Interviewer: What is the target, and where does the binder sit?

Designer: It is a DUF3168 domain-containing protein from Sphingomonadales. A 94-residue minibinder covers a mostly helical patch with adjoining loop and strand residues. Every structure and binding effect here is predicted by computation, not measured in a laboratory.

Interviewer: The target sequence is: MLADAIFQRLSGYAGLSALVGSRIYPSRAADGAGTPYVVHSEAAPIDQVPDLDGVGDLVEVRVQVDAWAETAITARQVGDQVRAALDDFTGTVGGVAIAHVTIAGGFDDYDADVSPILYRRTTDFTVTMNV

The binder starts as: SEEEKKKYGEKILKYKKEMYDIAEEAYKKFPDISELKLIYDTHKEDYEDFEKKVKNGDVDFGGYEPESMYQIFKMIKEGFKNYIKEKVEDLENN

A model of the two together, with the target as the first chain:
């Protein structure tokens, strides 16, 4: 449910899809995926947040989005588009009413266990949504 | 059905070809703009890889019904077209 909404929001954000094409994957990239690409991962909802009436059907979900590329500069370009697509977003997408999205953190690193070496810009989001 | 998968795989391939052609035209007009080269390389590869999957009957719809994935790609293609048009216009004016 939320994973489909994240996929549709990211895929529909033209600045991002221009850089990665259709390479936006839930959980892990397809075997043999070309670069650059994006992976998004959603935690199970465990928190309820009261709405304005004090009894809420709102939950917070942690979402991690990884931008992967063969250079650090490209990974950062892709990751910046991920942030533009999701930071402060509100709306209904993929059948999910997203109340707010905030950046909770992020980091840059690389995976030296693959050839060529892949660089990553990771952004962690807190997504508040109606359930 | 296998008939729907083939039908919508071919329709999605046409959208990927359109995006590849748009990316190529923009890159050829401004060959020194590195972002346009990245966009061109990405969409060329995306189209060519998907063409092989359509030919081999190996299209992955990611758990979506084929028609649903087709509608998603229809929206992606329209957004891409408008995005590249705006980017090219900005380059022409600067």
């Amino acid at each position: 449910m939320l994973a489909d909404a994240i996929f549709q929001r990211l895929s529909g954000y033209a600045g991002l899809s221009a850089l990665v094409g259709s390479r936006i994957y839930p959980s892990r990239a397809a075997d043999g995926a070309g670069t650059p690409y994006v992976v998004h991962s959603e935690a199970a909802p465990i928190d309820q947040v009261p709405d304005l009436d004090g009894v809420g059907d709102l939950v917070e979900v942690r979402v991690q989005v990884d931008a992967w590329a063969e250079t650090a500069i490209t990974a950062r370009q892709v990751g910046d588009q991920v942030r533009a697509a999701l930071d402060d977003f509100t709306g209904t997408v993929g059948g999910v009413a997203i109340a707010h999205v905030t950046i909770a953190g992020g980091f840059d690193d690389y995976d030296a266990d693959v050839s060529p070496i892949l660089y990553r810009r990771t952004t962690d989001f807190t997504v508040t949504m109606n359930v | 059905s296998e008939e729907e998968k083939k039908k919508y795989g071919e329709k999605i391939l046409k959208y990927k070809k359109e995006m590849y052609d748009i990316a190529e035209e923009a890159y050829k007009k401004f060959p020194d703009i590195s972002e346009l080269k990245l966009i061109y390389d990405t969409h060329k590869e995306d189209y060519e890889d998907f063409e092989k999957k359509v030919k081999n009957g190996d299209v992955d719809f990611g758990g979506y019904e084929p028609e649903s994935m087709y509608q998603i790609f229809k929206m992606i293609k329209e957004g891409f077209k408008n995005y590249i048009k705006e980017k090219v216009e900005d380059l022409e004016n600067n």

Each variant is compared with the parent sequence, the best design so far. What does histidine 43 to asparagine do, in the binder's second helix?

Designer: Computed binding holds about level, so the parent sequence stays. His43 hydrogen-bonds to the backbone of target Ser17 and Ala18 and rests against Ala18. Asparagine keeps only the Ala18 bond, while binder Asp46 gains one to the target's Ser22 backbone, which may compensate.

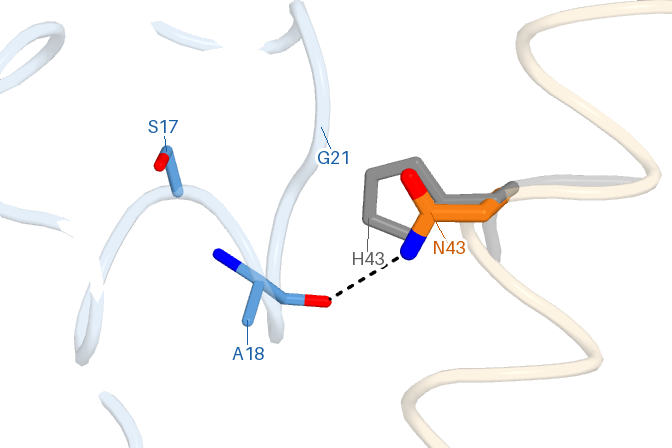
Histidine 43 to asparagine, with the old side chain gray, the new one orange, and target Ser17, Ala18 and Gly21 blue. Only one of the repeated predictions is pictured each time, with dashes for its possible hydrogen bonds; the text follows the consensus of the predictions, so the two can differ.

Interviewer: And tyrosine 83 to phenylalanine, in the third helix?

Designer: That is predicted to destabilize the complex. Both rings lie against target Ala14, Gly15 and Ala18, so the contacts don't explain why the hydroxyl matters.

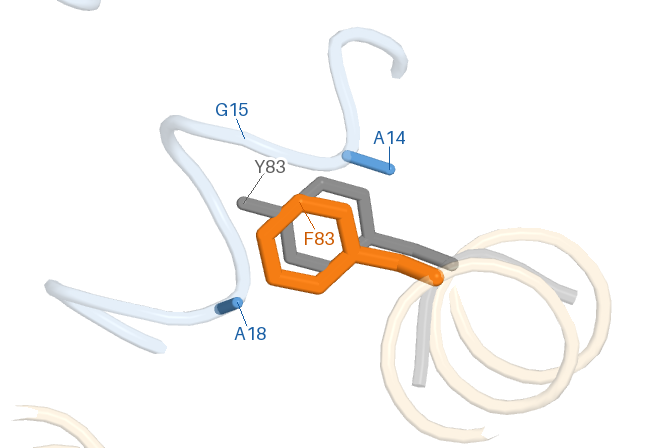
Tyrosine 83 to phenylalanine, beside target Ala14, Gly15 and Ala18.

Interviewer: What about lysine 16 to alanine with isoleucine 39 to methionine?

Designer: Computed binding goes down. In the first helix, alanine gives up the lysine's hydrogen bond to target Ser22. In the second, methionine reaches target Leu19 as well as Ala18, while binder His43 loses its bond to target Ser17. The lost bonds may outweigh the added contact, but neither substitution is isolated.

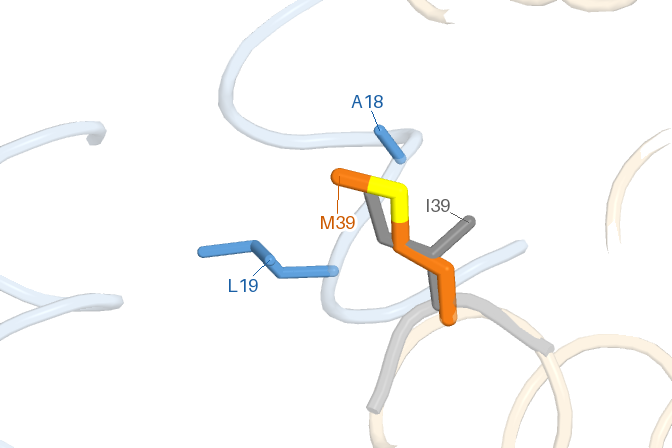
Isoleucine 39 to methionine, with target Ala18 and Leu19.

Interviewer: Threonine 42 to isoleucine, together with tyrosine 83 to phenylalanine?

Designer: The pair is predicted to destabilize the complex greatly. Thr42, in the second helix, touches target Leu19 and Val20 and hydrogen-bonds to the Leu19 backbone. Isoleucine, lacking a hydroxyl, just touches Leu19 and Pro36, and binder Leu38, Ile39 and His43 lose contacts too. Phe83 keeps its contacts and costs less alone, which suggests that Ile42 adds harm.

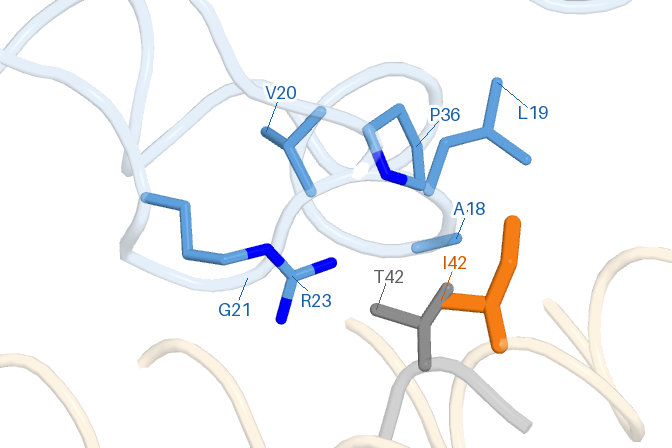
Threonine 42 to isoleucine, near target Leu19, Val20 and Pro36.

Interviewer: How does leucine 38 to lysine fare?

Designer: Computed binding goes down sharply. Leu38, also in the second helix, nestles against target Leu19, Pro36 and Thr74. With lysine, the binder cannot be placed reliably. This largely nonpolar spot probably accommodates a charge poorly.

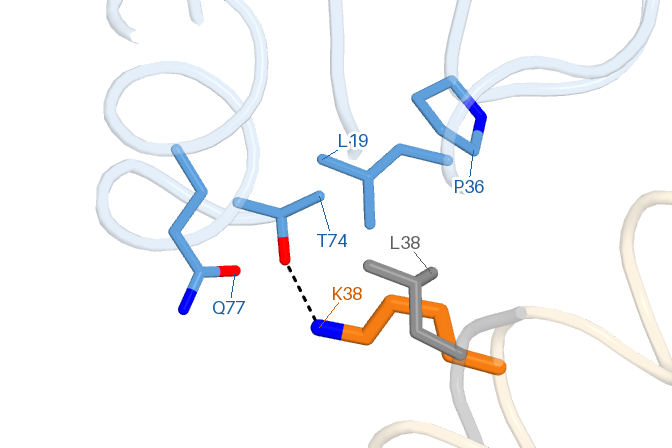
Leucine 38 to lysine, with target Leu19, Pro36 and Thr74.

Interviewer: And leucine 38 to phenylalanine plus isoleucine 39 to leucine?

Designer: Together they are predicted to destabilize the complex severely. The binder's position becomes uncertain, so I can't say what replaces Leu38's contacts or Ile39's contact with target Ala18. Both replacements are hydrophobic, so shape seems to matter, though either could be responsible.

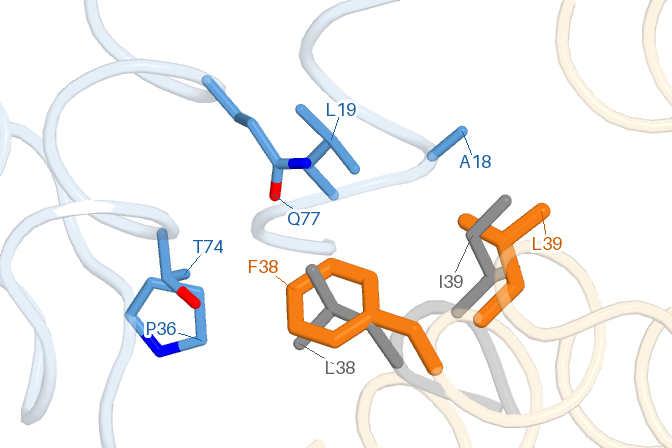
Leucine 38 to phenylalanine and isoleucine 39 to leucine, near target Ala18, Leu19, Pro36 and Thr74.

Interviewer: What happens with histidine 43 to tyrosine?

Designer: Computed binding goes far down, and no dependable arrangement emerges. Histidine and the tolerated asparagine can both bond to the target's Ala18 backbone; tyrosine may be too long to do the same.

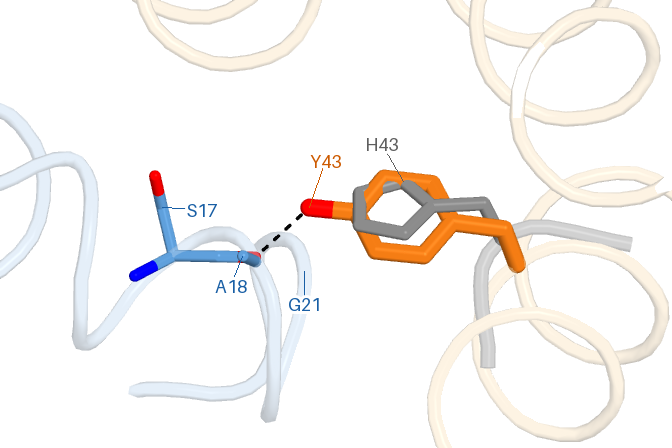
Histidine 43 to tyrosine, beside target Ser17, Ala18 and Gly21.

Interviewer: Threonine 42 to tyrosine?

Designer: It is predicted to destabilize the complex strongly, leaving the new contacts unknown. Threonine holds its hydroxyl close to the binder helix, within reach of the target's Leu19 backbone. Tyrosine carries one beyond a bulky ring that probably doesn't fit.

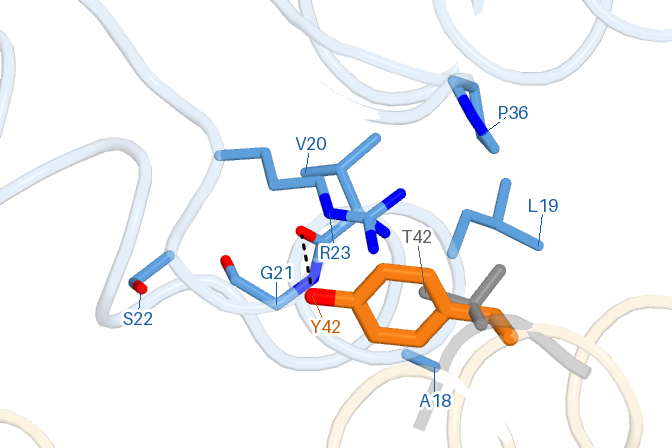
Threonine 42 to tyrosine, with target Leu19, Val20 and Arg23.

Interviewer: What about threonine 42 to leucine with isoleucine 76 to tyrosine?

Designer: Computed binding goes down steeply, with no trustworthy placement. Leucine cannot supply threonine's side-chain hydrogen bond, and tyrosine adds bulk where Ile76, in the third helix, meets target Ser11. Either might contribute.

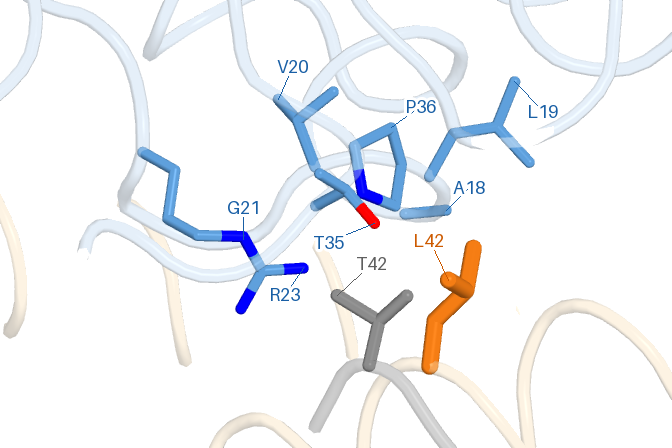
Threonine 42 to leucine, near target Leu19, Val20 and Pro36.

Interviewer: Glycine 79 to phenylalanine, in the third helix?

Designer: This variant is predicted to destabilize the complex greatly. Glycine grazes target Ala14, and the ring only brushes Gly12 and Ala14. It gains little packing, but the contacts don't explain so large a loss.

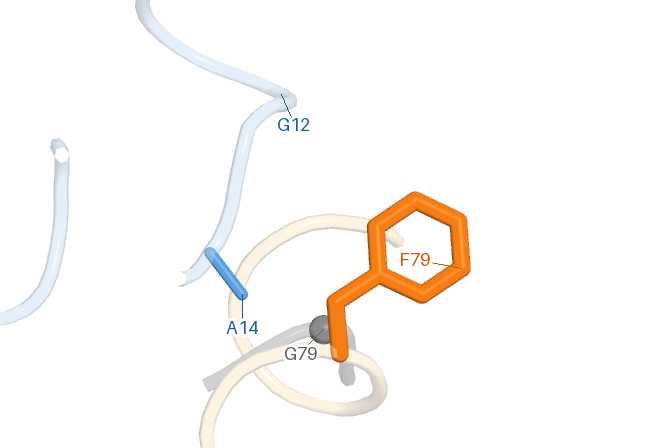
Glycine 79 to phenylalanine, beside target Gly12 and Ala14.

Interviewer: And tyrosine 64 to phenylalanine, in a binder loop?

Designer: Computed binding goes up, and this becomes the parent sequence. Tyrosine hydrogen-bonds to target Asp4 and touches Phe7. Phenylalanine gives up the bond but lies against Asp4, Phe7 and Gln8. Without a hydroxyl to satisfy, the ring may settle more snugly on the target helix.

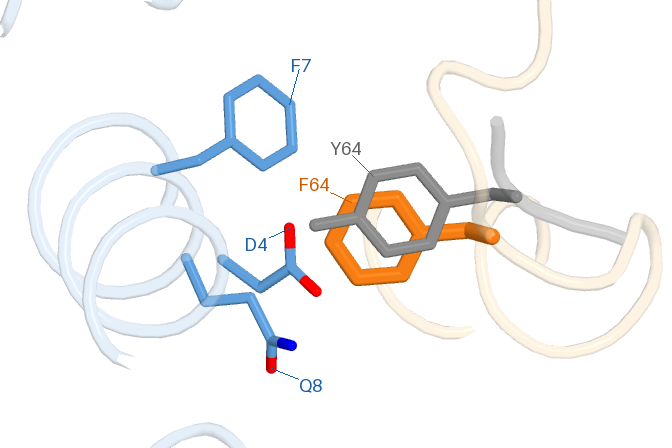
Tyrosine 64 to phenylalanine, with target Asp4, Phe7 and Gln8.

Interviewer: What does isoleucine 76 to proline do?

Designer: It is predicted to destabilize the complex severely. Contact shifts from target Ser11 to Gly12, Ala14 and Ser17. Binder Met75 picks up target Gly12, but binder Tyr83 loses Ala14 and Gly15, and Ile39 loses Ala18. Proline lacks the backbone hydrogen that a helix relies on, so distortion is a plausible cause.

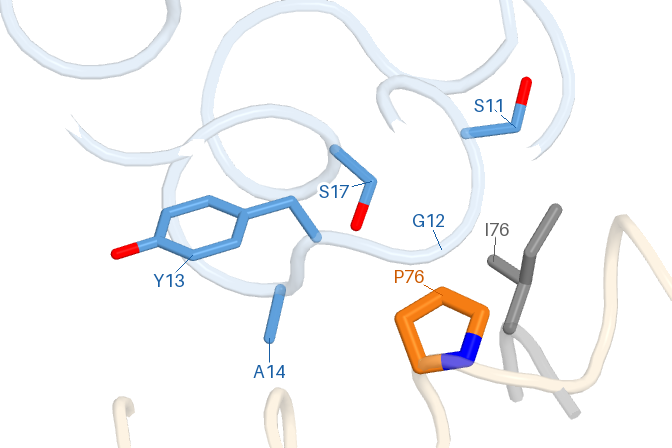
Isoleucine 76 to proline, near target Ser11, Gly12, Ala14 and Ser17.

Interviewer: Phenylalanine 80 to isoleucine, a helical turn further along?

Designer: Here computed binding goes down. Isoleucine touches target Ser17 as well as the original Ala18, yet binder His43 loses its Ser17 bond and binder Phe64 leaves target Gln8. The ring may help seat the wider interface.

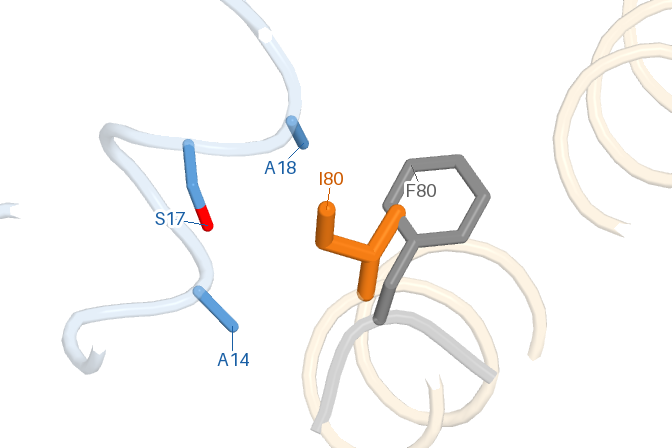
Phenylalanine 80 to isoleucine, beside target Ala14, Ser17 and Ala18.

Interviewer: How about leucine 38 to isoleucine with isoleucine 72 to valine?

Designer: The combination is predicted to destabilize the complex strongly. Position 38 still meets target Pro36 and Thr74, and binder Thr42 gains target Arg23. In the third helix, however, the shorter valine loses Ile72's hold on target Phe7 and Gln8. That is a plausible cause, though the substitutions aren't separated.

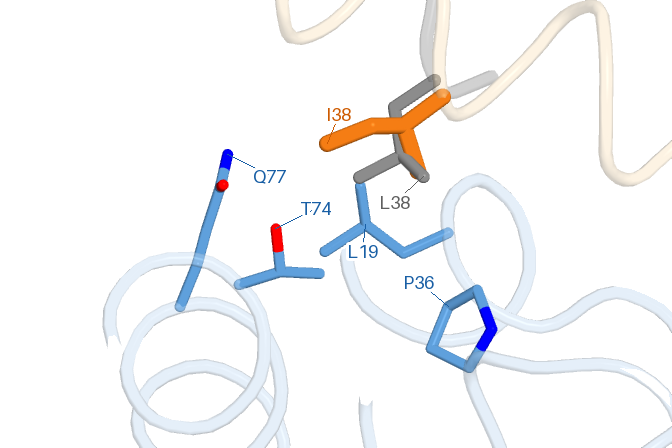
Leucine 38 to isoleucine, with target Leu19, Pro36 and Thr74.

Interviewer: And tyrosine 83 to phenylalanine, now with Phe64 in the parent sequence?

Designer: Computed binding goes down again, sharply this time. The ring still covers target Ala14, Gly15 and Ala18, so the preference for tyrosine is consistent but unexplained.

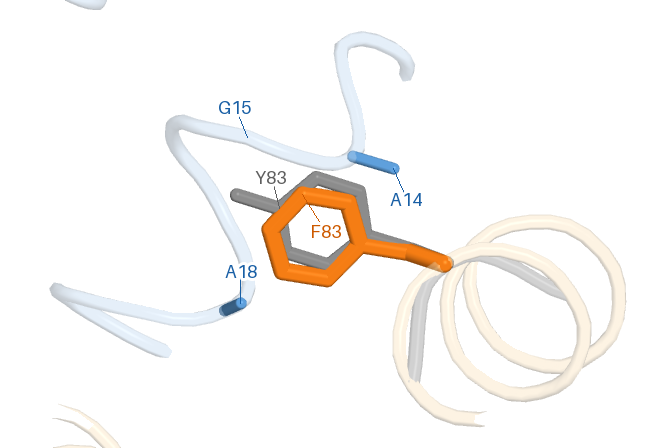
Tyrosine 83 to phenylalanine, near target Ala14, Gly15 and Ala18.

Interviewer: Isoleucine 72 to threonine?

Designer: That is predicted to destabilize the complex greatly. Threonine loses steady contact with target Phe7 and Gln8, and binder Phe64 also loses Gln8. As with valine, a shorter side chain apparently fails to bridge the gap.

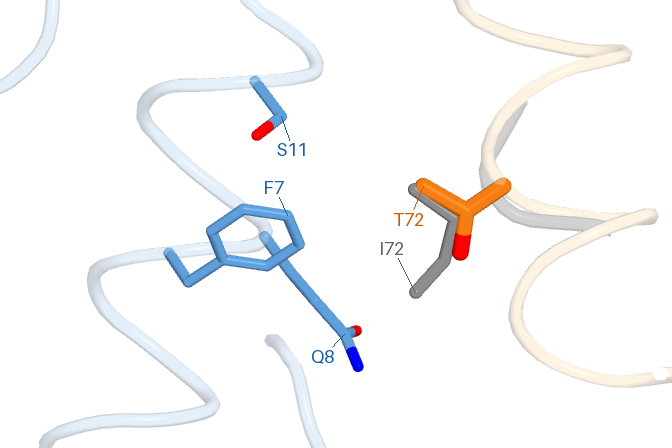
Isoleucine 72 to threonine, beside target Phe7, Gln8 and Ser11.

Interviewer: What about glycine 62 to lysine with methionine 69 to tyrosine?

Designer: They are predicted to stabilize the complex, and both enter the parent sequence. Gly62, in a loop, has no lasting target contact, whereas lysine lies against target Phe7 and hydrogen-bonds to the Ser22 backbone. Its long hydrocarbon stem and terminal amine suit that double role. Tyr69, in the third helix, touches Phe7 as methionine does, while binder His43 loses its bond to target Ser17. Neither substitution can take sole credit.

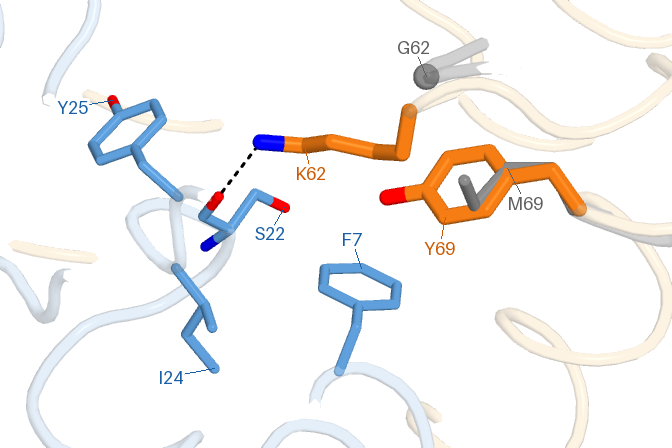
Glycine 62 to lysine and methionine 69 to tyrosine, with target Phe7, Ser22, Ile24 and Tyr25.

Interviewer: Leucine 38 to glutamate?

Designer: Computed binding goes far down. Glutamate abandons target Leu19 and Pro36 and only skims Thr74 and Gln77. Binder Thr42 loses its packing against Leu19, although His43 regains its Ser17 bond. Neither charge seems to suit this spot.

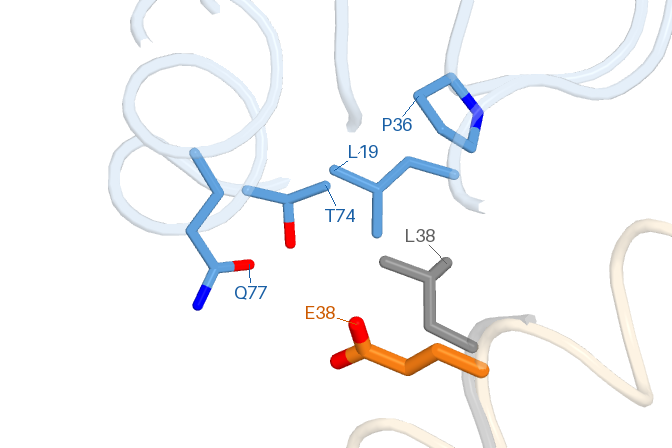
Leucine 38 to glutamate, near target Leu19, Pro36, Thr74 and Gln77.

Interviewer: And serine 1 to glycine, at the binder's amino terminus?

Designer: Computed binding is essentially unchanged, so serine stays. Neither residue steadily contacts the target, and a new contact between binder Glu35 and target Leu19 brings no evident benefit.

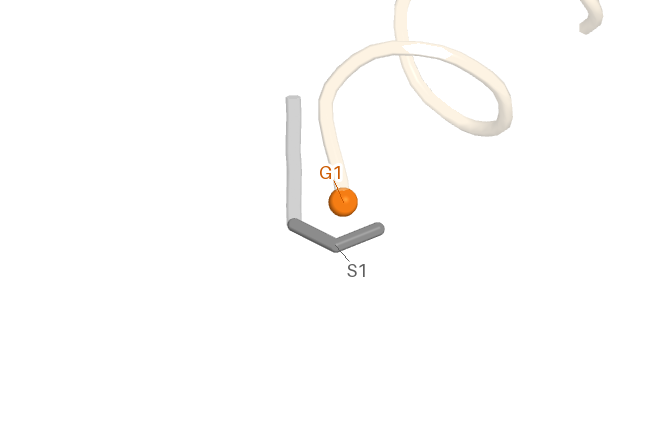
Serine 1 to glycine, with no target residue near enough to draw.

Interviewer: Which design is best overall?

Designer: The one carrying glycine 62 to lysine, tyrosine 64 to phenylalanine and methionine 69 to tyrosine. Its computed binding is far above the starting design's, and its interface is predicted with confidence.

Its sequence is: SEEEKKKYGEKILKYKKEMYDIAEEAYKKFPDISELKLIYDTHKEDYEDFEKKVKNGDVDFKGFEPESYYQIFKMIKEGFKNYIKEKVEDLENN

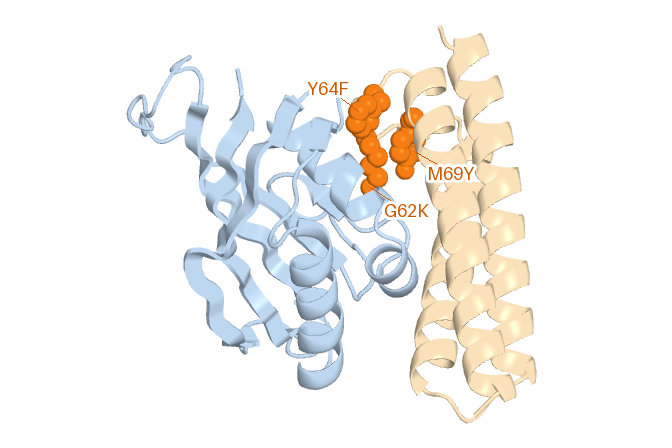
The whole final complex, with the target pale blue, the binder pale orange and the substituted side chains as orange spheres.

Interviewer: What does this target want from a binder?

Designer: The predictions favor packing around target Phe7 and Gln8: phenylalanine at binder position 64, isoleucine's reach at 72, and Lys62 paired with Tyr69. Around target Ala18 and Leu19, they favor nonpolar leucine at 38, a small hydrogen-bonding threonine at 42, and a compact donor, histidine or asparagine, at 43. Along the binder's third helix, they favor keeping Ile76, Gly79, Phe80 and Tyr83. The best design also retains hydrogen bonds from binder Lys16 and Asp46 to target Ser22, and a salt bridge from binder Glu45 to target Arg23.

They argue against charge at binder position 38, bulky rings at 42, 43 or 79, shorter side chains at 72, proline at 76, and removing either the ring at 80 or the hydroxyl at 83.